The starting design was an antibody Fv modelled against a VapC family toxin from a type II toxin-antitoxin system of Synechococcus elongatus.

Target: MIQLLIDTHILVWYLQADHHLDAKTAELLEDTRYDLNVSIVSIWEMAIKSGLGKLSLTIEFKDLKDLLGRLSIAVLPVEFEDIHEYLNLPFFNDHRDPFDRMLIAQSMRRSLRIVSNDSSFDLYNVDRIWI

Starting design: VH: EVQLQQSGAELVKPGASVKLSCKASGYLGLKASYHWVKQRPGRGLEWIGRISTIFGGTKYNLKFKSKATLTVDKPSSTAYMQLSSLTSEDSAVYYCARIEKKNSENYFYWGQGTTLTVSS VL: QAVVTQESALTTSPGETVTLTCRSSTGAIGEGQIVNWVQEKPRHLFTGLIGGTTDRNPGVPARFSGSLIGNKAALTITGAQTEDEAIYFCALETPTSMVFGGGTKLTVL

Modelled complex:
């Protein structure tokens, strides 16, 4: 199976069936040929933003783990080797969000394709998918 | 365990329409699609089309594109197929199948079938 | 549209291992394609066996396994039983379609 890593914004839109998620990306995420993954750091980012009032979730956070399982989305832990890859990431012109940098590190170390509309990921030679 | 319950047998006149249902029960995955399949004696299995459960996206076999309309009701976990402008060629057993991906496993469930008879 | 080909009939004995195959006219069955397997017993009793090419449905006996062998999909029954006498269909699933094979009649003597 082709392994995909989805970023935090894509995850939120998918969980909430948000129509900002265009039809072709929705078809990609529903396609059983792909195994979907999300980083635990994306779950942490959601918790931080929700606690700060910057993210409104339509689901209870306590139900998220079951919902991810029913959507067949695996949660990837942060391993020491992911942190090592993160440490070696170059800094480009802007200071990068530490959550995005961990997604990049995990994508590179684990050979995952990233589903994201953020073209800044292309600076890192990751395999980014956006339709 | 997931189970699919299809609506009962139908006897209809040529030219009419019919709407068949397929209700899923059990601990359902949310990443799923319903497939509709036609079986006539000696003719094997013909795929009609499918509908995805999250966003309702459809794909149709071109042979059936003007014959069948697929819908899904997410709250009741029920898929529907409407067949229009019925003829004797539409007399068959119709199955729904549910393909779902849950915890990285892909499962392939079948309903018991609905017999449609179009009387001339 | 692809044509999906299966053996028309196979005969095995109780306790033997038998492999049913599923071939696509468009080439090797590979990444981006899924083969599902369903069993038909008399009076149109259909039971889904394998989804996602390899994933056994809950409650299906462990003697049933799905795989890719060369350029084909395969359903292997390890230690066939008399109750496995049935017709077995494969279904080739793509993003836009599903195509059924003609079915393999398995006889267990």
């Amino acid at each position: 199976m082709i392994q995909l890593l989805i970023d935090t914004h894509i995850l939120v839109w998918y969980l909430q069936a948000d129509h900002h998620l265009d039809a072709k990306t929705a078809e990609l995420l529903e396609d059983t040929r792909y195994d979907l993954n999300v980083s635990i750091v994306s779950i942490w980012e959601m918790a931080i933003k929700s606690g700060l009032g910057k993210l409104s979730l339509t689901i209870e956070f306590k139900d998220l783990k079951d919902l991810l399982g029913r959507l067949s989305i695996a949660v990837l832990p942060v391993e020491f080797e992911d942190i090592h890859e993160y440490l070696n990431l170059p800094f480009f012109n802007d200071h990068r969000d530490p959550f995005d940098r961990m997604l990049i590190a995990q994508s590179m170390r684990r050979s995952l394709r990233i589903v994201s509309n953020d073209s800044s990921f292309d600076l890192y030679n990751v395999d980014r998918i956006w339709i | 365990e997931v189970q699919l319950q299809q609506s009962g047998a139908e006897l209809v006149k040529p030219g009419a329409s019919v709407k068949l249902s397929c209700k899923a029960s059990g601990y359902l995955g949310l990443k799923a699609s319903y497939h509709w399949v036609k079986q006539r004696p000696g003719r094997g299995l013909e795929w009609i089309g499918r509908i995805s459960t999250i966003f309702g996206g459809t794909k149709y076999n071109l042979k059936f594109k003007s014959k069948a309309t697929l819908t899904v009701d997410k709250p009741s976990s029920t898929a529907y197929m409407q067949l229009s402008s019925l003829t004797s060629e539409d007399s068959a057993v119709y199955y729904c199948a549910r393909i779902e991906k849950k915890n990285s496993e892909n499962y392939f469930y079948w309903g018991q079938g609905t017999t449609l008879t179009v009387s001339s | 549209q692809a044509v999906v080909t299966q053996e028309s009939a196979l005969t095995t004995s109780p306790g033997e291992t038998v492999t049913l195959t599923c071939r696509s006219s468009t080439g090797a069955i590979g990444e981006g394609q899924i083969v599902n397997w369903v069993q038909e017993k008399p009076r149109h009793l259909f039971t889904g066996l394998i989804g996602g090419t390899t994933d056994r449905n809950p409650g299906v006996p462990a003697r049933f396994s799905g795989s890719l062998i060369g350029n084909k999909a395969a359903l292997t029954i390890t230690g066939a039983q008399t109750e496995d006498e049935a017709i077995y269909f494969c279904a080739l699933e793509t993003p836009t379609s599903m195509v059924f094979g003609g079915g393999t009649k398995l006889t267990v003597l």

Numbering is sequential along each chain. Antibody residues are marked heavy or light, and the rest are the target's. All structures and binding outcomes here were computed, not measured.

Heavy Ile54 and Phe55 in CDR-H2 lay against target Tyr14 and Glu30, while heavy Leu30 in CDR-H1 met target Arg70 and Leu71. From CDR-H3, heavy Lys101 formed a salt bridge with target Asp35. The light chain touched target Ile2 and Arg33.

Incorporating heavy L30V and light G32I left predicted affinity about the same. Valine kept leucine's packing against Arg70 and Leu71 but lost the backbone hydrogen bond to Arg70. In CDR-L1, light Ile32 gained a backbone bond to Arg33, which glycine had only grazed. The changes may have offset each other.

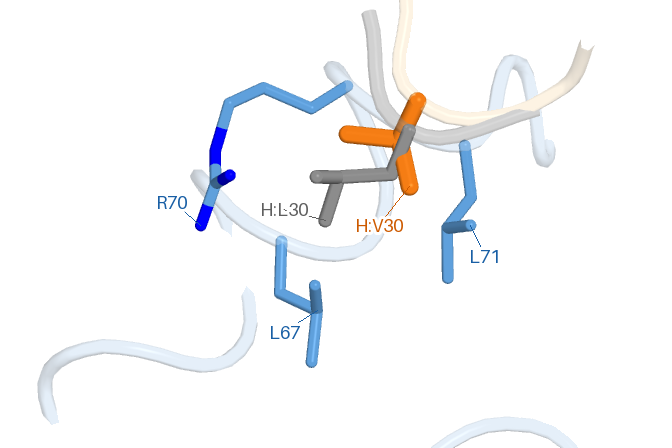
Heavy L30V beside target Arg70 and Leu71, with the old side chain gray, the new one orange and target residues blue. The close-ups each come from a single predicted structure, whose polar contacts are dashed; only those that persist from model to model count as bonds in the text.

As far as predicted binding went, heavy G29D with heavy N106S was severely detrimental. The original CDR-H1 glycine had only brushed Arg70, and the CDR-H3 asparagine Met1 and Thr32. The variant could not be placed reliably on the target, so its contacts offered no explanation.

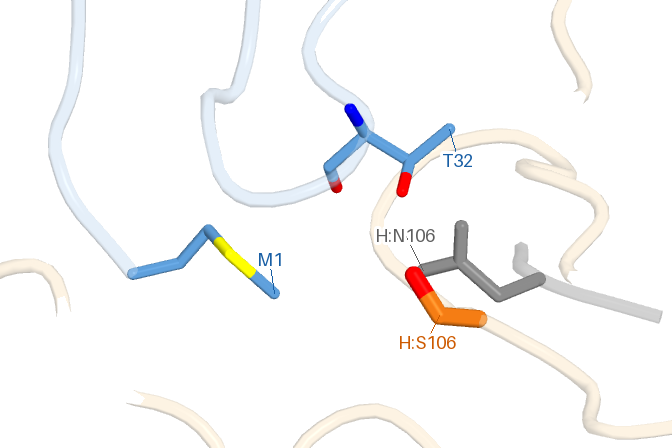
Heavy N106S with target Met1 and Thr32.

Heavy L30G with light G32D was computed to be a wash. Glycine kept the backbone bond to Arg70 but gave up leucine's packing there and on Leu71, while light Asp32 gained a backbone bond to Arg33. The leucine side chain therefore seemed dispensable, and the starting design remained the incumbent.

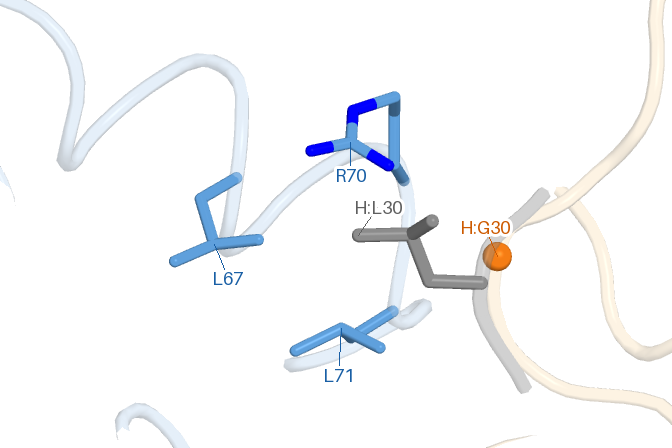
Heavy L30G near target Leu67, Arg70 and Leu71.

Heavy G57L with heavy S104R was predicted to leave the antibody better able to bind. In CDR-H2, leucine reached the helical Ala26 and Glu27, where glycine had made no lasting contact. In CDR-H3, arginine kept serine's backbone bond to Ser72 and added a salt bridge to Asp35, plus hydrogen bonds to Asn37 and the Leu36 backbone. Its long, charged side chain plausibly suited that polar strand, though either substitution could have supplied the gain. Both were carried forward.

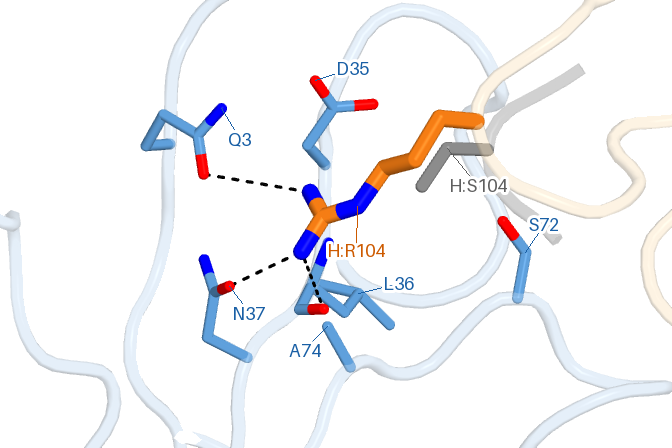
Heavy S104R with target Asp35, Leu36, Asn37 and Ser72.

With heavy N103G, the modelled hold on the target tightened. Asparagine had only skimmed Gly69 and Ser72, whereas glycine made a backbone hydrogen bond to Ser72. Nearby, heavy Lys101 gained bonds to target Tyr34 and Ser72, suggesting that CDR-H3 had settled more favorably. This design became the incumbent.

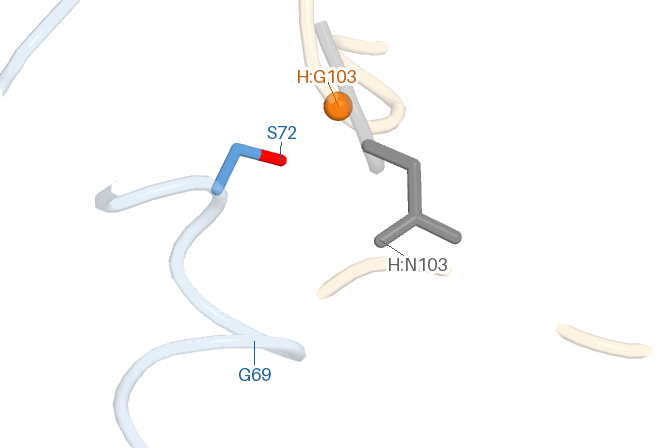
Heavy N103G beside target Gly69 and Ser72.

The variant with heavy F55H and heavy K102L was expected to bind worse. Phenylalanine had covered Tyr14, Ala17, Leu21, Ala26 and Glu30. Histidine added a hydrogen bond to Glu30 but lost both alanines and Leu21, perhaps being too polar for that patch. Heavy position 102 hardly met Ser72 with either side chain, though its share of the loss was not isolated.

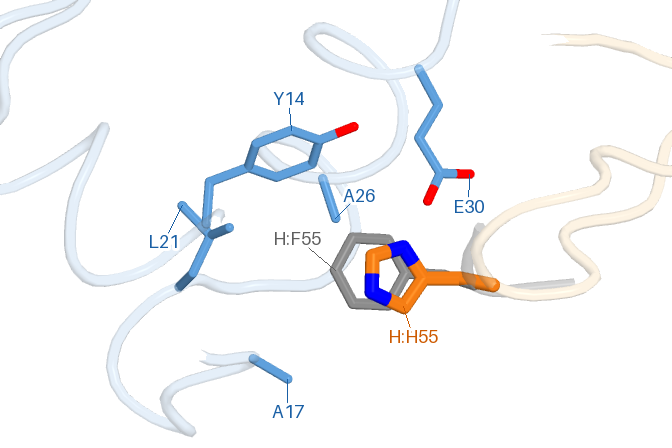
Heavy F55H among target Tyr14, Ala17, Leu21, Ala26 and Glu30.

Incorporating heavy F55Y and heavy G103D reduced predicted affinity. Tyrosine preserved phenylalanine's packing and added hydrogen bonds to the Trp13 and Asp18 backbones. Aspartate, however, lost glycine's bond to Ser72, and heavy Lys101 lost its recently gained bonds. The disturbance to CDR-H3 may have outweighed the new bonds, or burying a hydroxyl may have carried its own cost.

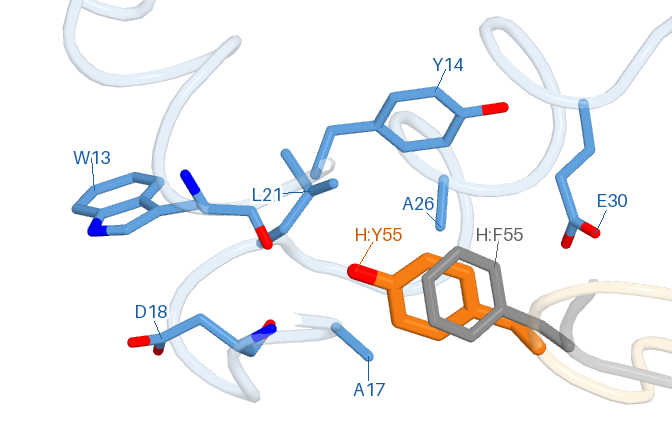
Heavy F55Y with target Trp13, Tyr14, Asp18 and Glu30.

For modelled binding, heavy F55I with light G32P was detrimental. Isoleucine held Ala26 and Glu30 but no longer reached Tyr14, Ala17 or Leu21. Proline kept the backbone bond to Arg33 that light Gly32 was making by then. The lost packing was thus the likelier cause, suggesting that hydrophobicity alone was not enough at heavy position 55.

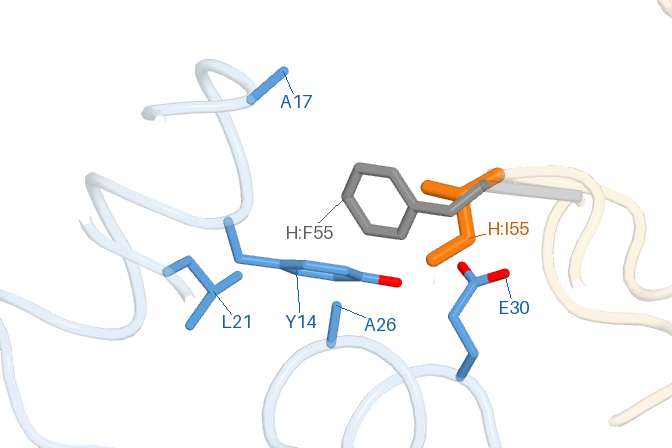
Heavy F55I among target Tyr14, Ala17, Leu21, Ala26 and Glu30.

Heavy G103Q with light E31Q came out as a predicted wash. Heavy Gln103 retained the Ser72 bond and added one to the Gly69 backbone, so there was room for more than glycine. In CDR-L1, neutralizing the glutamate removed a salt bridge to Arg113 and most contact with Ile2. Gain and loss may have cancelled, and neither substitution was kept.

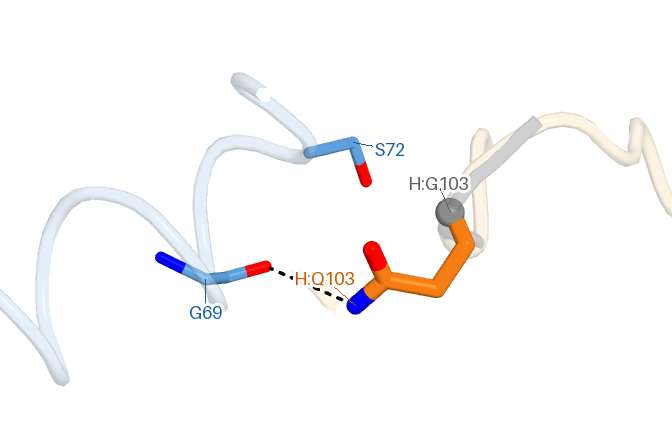
Heavy G103Q beside target Gly69 and Ser72.

Heavy N106P with light G52E was predicted to leave the antibody far less able to bind. In the incumbent, heavy Asn106 rested against Thr32 and bonded to its backbone, while light Gly52 in CDR-L2 just grazed Met1. No dependable binding arrangement emerged. Proline cannot replace asparagine as a hydrogen bond donor, but the added charge could also have been responsible.

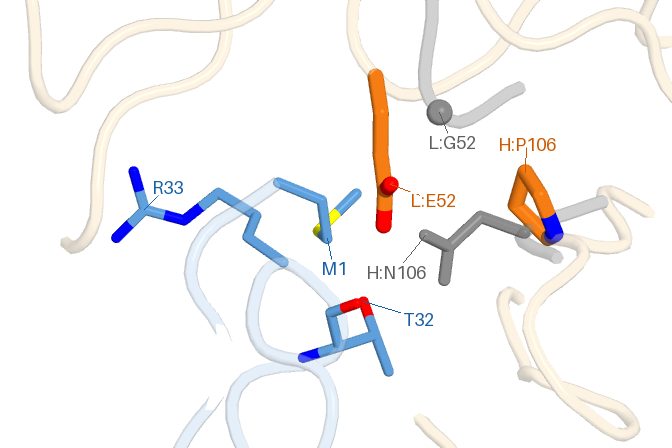
Light G52E and heavy N106P with target Met1, Thr32 and Arg33.

With heavy I54L and light G52P, the computed hold loosened. Leucine touched Tyr14 but gave up isoleucine's packing and backbone bond at Glu30, while proline pressed closer to Met1 than glycine had. Heavy Ser52 also lost packing on Glu30, and heavy Asn106 on Thr32, hinting at a poorer fit along this stretch.

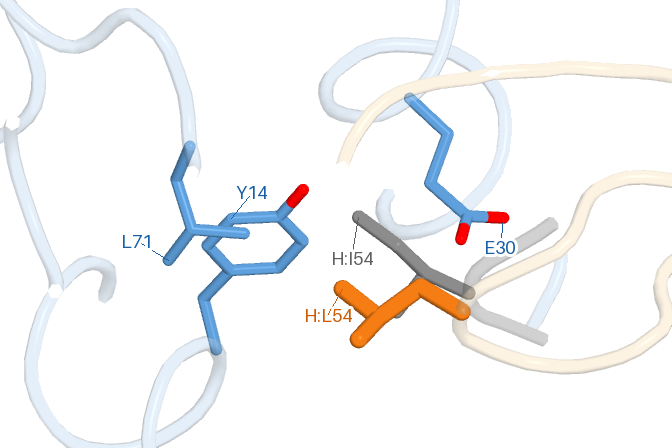
Heavy I54L near target Tyr14, Glu30 and Leu71.

The variant with heavy L28P and heavy K31R bound better in the prediction. Lysine had bonded to the Leu29 backbone and lain against Glu30 and Thr32. Arginine bonded to the backbones of Leu29, Asp31 and Tyr34 and packed against Leu36 and Leu71, probably because its guanidinium can serve several carbonyls at once. Proline added a backbone bond to Arg70, where leucine had no consistent contact, so credit could not be divided. Both CDR-H1 substitutions joined the incumbent.

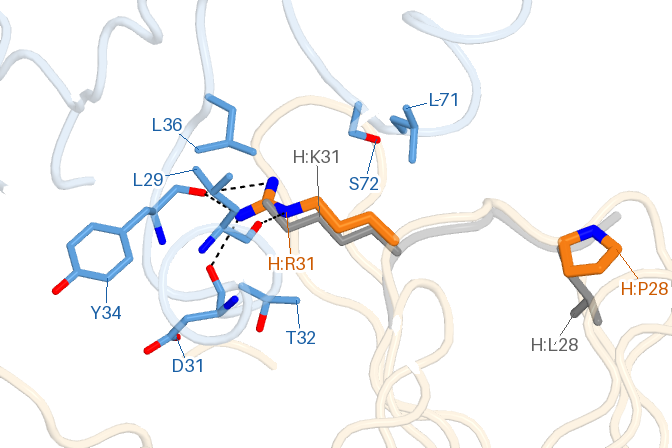
Heavy K31R and L28P with target Leu29, Asp31, Tyr34, Leu36 and Leu71.

Incorporating heavy G29E did not appreciably alter predicted affinity. Like glycine, glutamate stayed at the fringe near Arg70, and it formed no salt bridge despite the opposite charges. The incumbent stood.

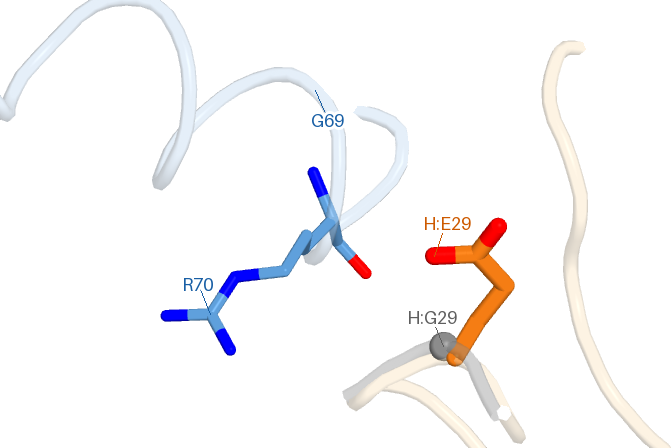
Heavy G29E beside target Gly69 and Arg70.

As far as computed binding went, heavy I54Y with heavy G103V was beneficial. Isoleucine had by then been touching Tyr14, Glu30 and Leu71. Tyrosine kept the packing on Tyr14 and Leu71 and reached the Leu15 backbone with a hydrogen bond. Valine traded glycine's Ser72 bond for packing against Ser72 and Ala74. Better surface coverage may have compensated for bonds lost by heavy Pro28 and Lys101. Both substitutions were retained.

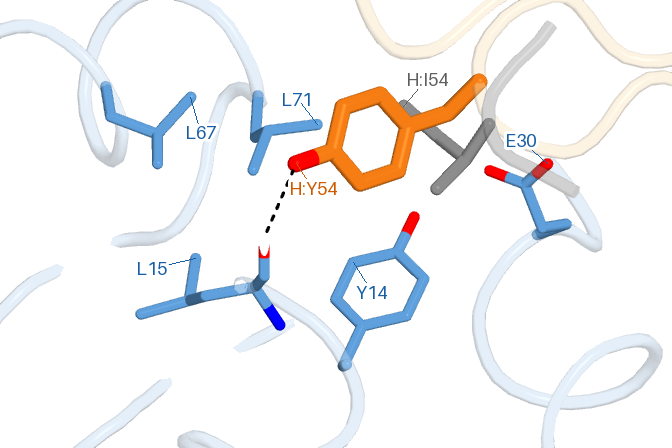
Heavy I54Y with target Tyr14, Leu15, Glu30 and Leu71.

Heavy F55L was a predicted improvement and became part of the incumbent. Leucine let go of Leu21 but kept Tyr14, Ala17, Ala26 and Glu30, and heavy Arg50 gained a salt bridge to target Glu27. An aromatic ring was evidently unnecessary. Leucine branches farther from the backbone than isoleucine, which may explain its better reach, although the two were tried in different backgrounds.

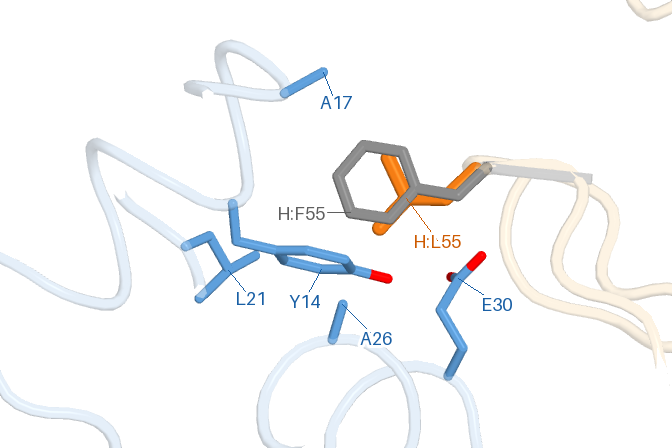
Heavy F55L among target Tyr14, Ala17, Leu21, Ala26 and Glu30.

Heavy R31W was expected to leave the antibody much less able to bind. Tryptophan kept the Leu29 bond, added one to Tyr14 and spread over Glu30, Asp31 and Thr32, but lost the Tyr34 backbone bond and Leu36 packing. Heavy Lys59 replaced heavy Arg50 opposite target Glu27. The rigid, bulky indole probably fitted poorly where a slender, flexible donor had served.

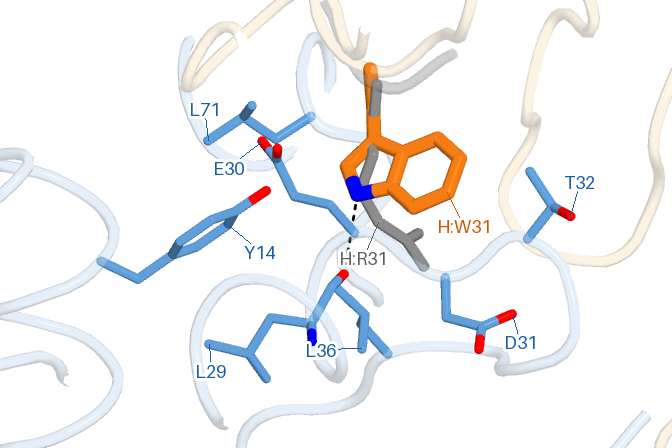
Heavy R31W with target Tyr14, Leu29, Glu30, Leu36 and Leu71.

The best design overall carried heavy L28P, K31R, I54Y, F55L, G57L, N103V and S104R with an unchanged light chain, and was predicted to bind far better than the start.

Final design: VH: EVQLQQSGAELVKPGASVKLSCKASGYPGLRASYHWVKQRPGRGLEWIGRISTYLGLTKYNLKFKSKATLTVDKPSSTAYMQLSSLTSEDSAVYYCARIEKKVRENYFYWGQGTTLTVSS VL: QAVVTQESALTTSPGETVTLTCRSSTGAIGEGQIVNWVQEKPRHLFTGLIGGTTDRNPGVPARFSGSLIGNKAALTITGAQTEDEAIYFCALETPTSMVFGGGTKLTVL

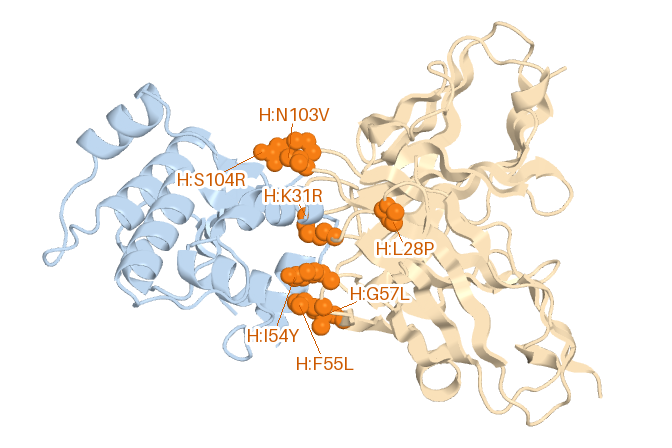
The final complex, with the target pale blue, the antibody pale orange and side chains that differ from the start as orange spheres.

The predictions favored a CDR-H2 that covered the helical patch around target Tyr14, Ala26 and Glu30, with leucine at heavy 55, tyrosine at heavy 54 and leucine at heavy 57. They also favored long hydrogen bond donors facing polar groups: heavy Arg31 at the Leu29 and Tyr34 backbones, heavy Lys101 at Asp35, and heavy Arg104, which ended up bonded to Gln3 and Asn37. Heavy Val103 supplied compact packing by Ser72, while the light chain held Arg33. Support was most direct for heavy Leu55 and Arg31, since the other retained substitutions were tested only in pairs.

The clearest thing to avoid was tryptophan at heavy 31. On paired evidence only, the predictions also disfavored histidine, tyrosine or isoleucine at heavy 55, leucine at heavy 54, aspartate at heavy 103, and replacing heavy Asn106 beside target Thr32.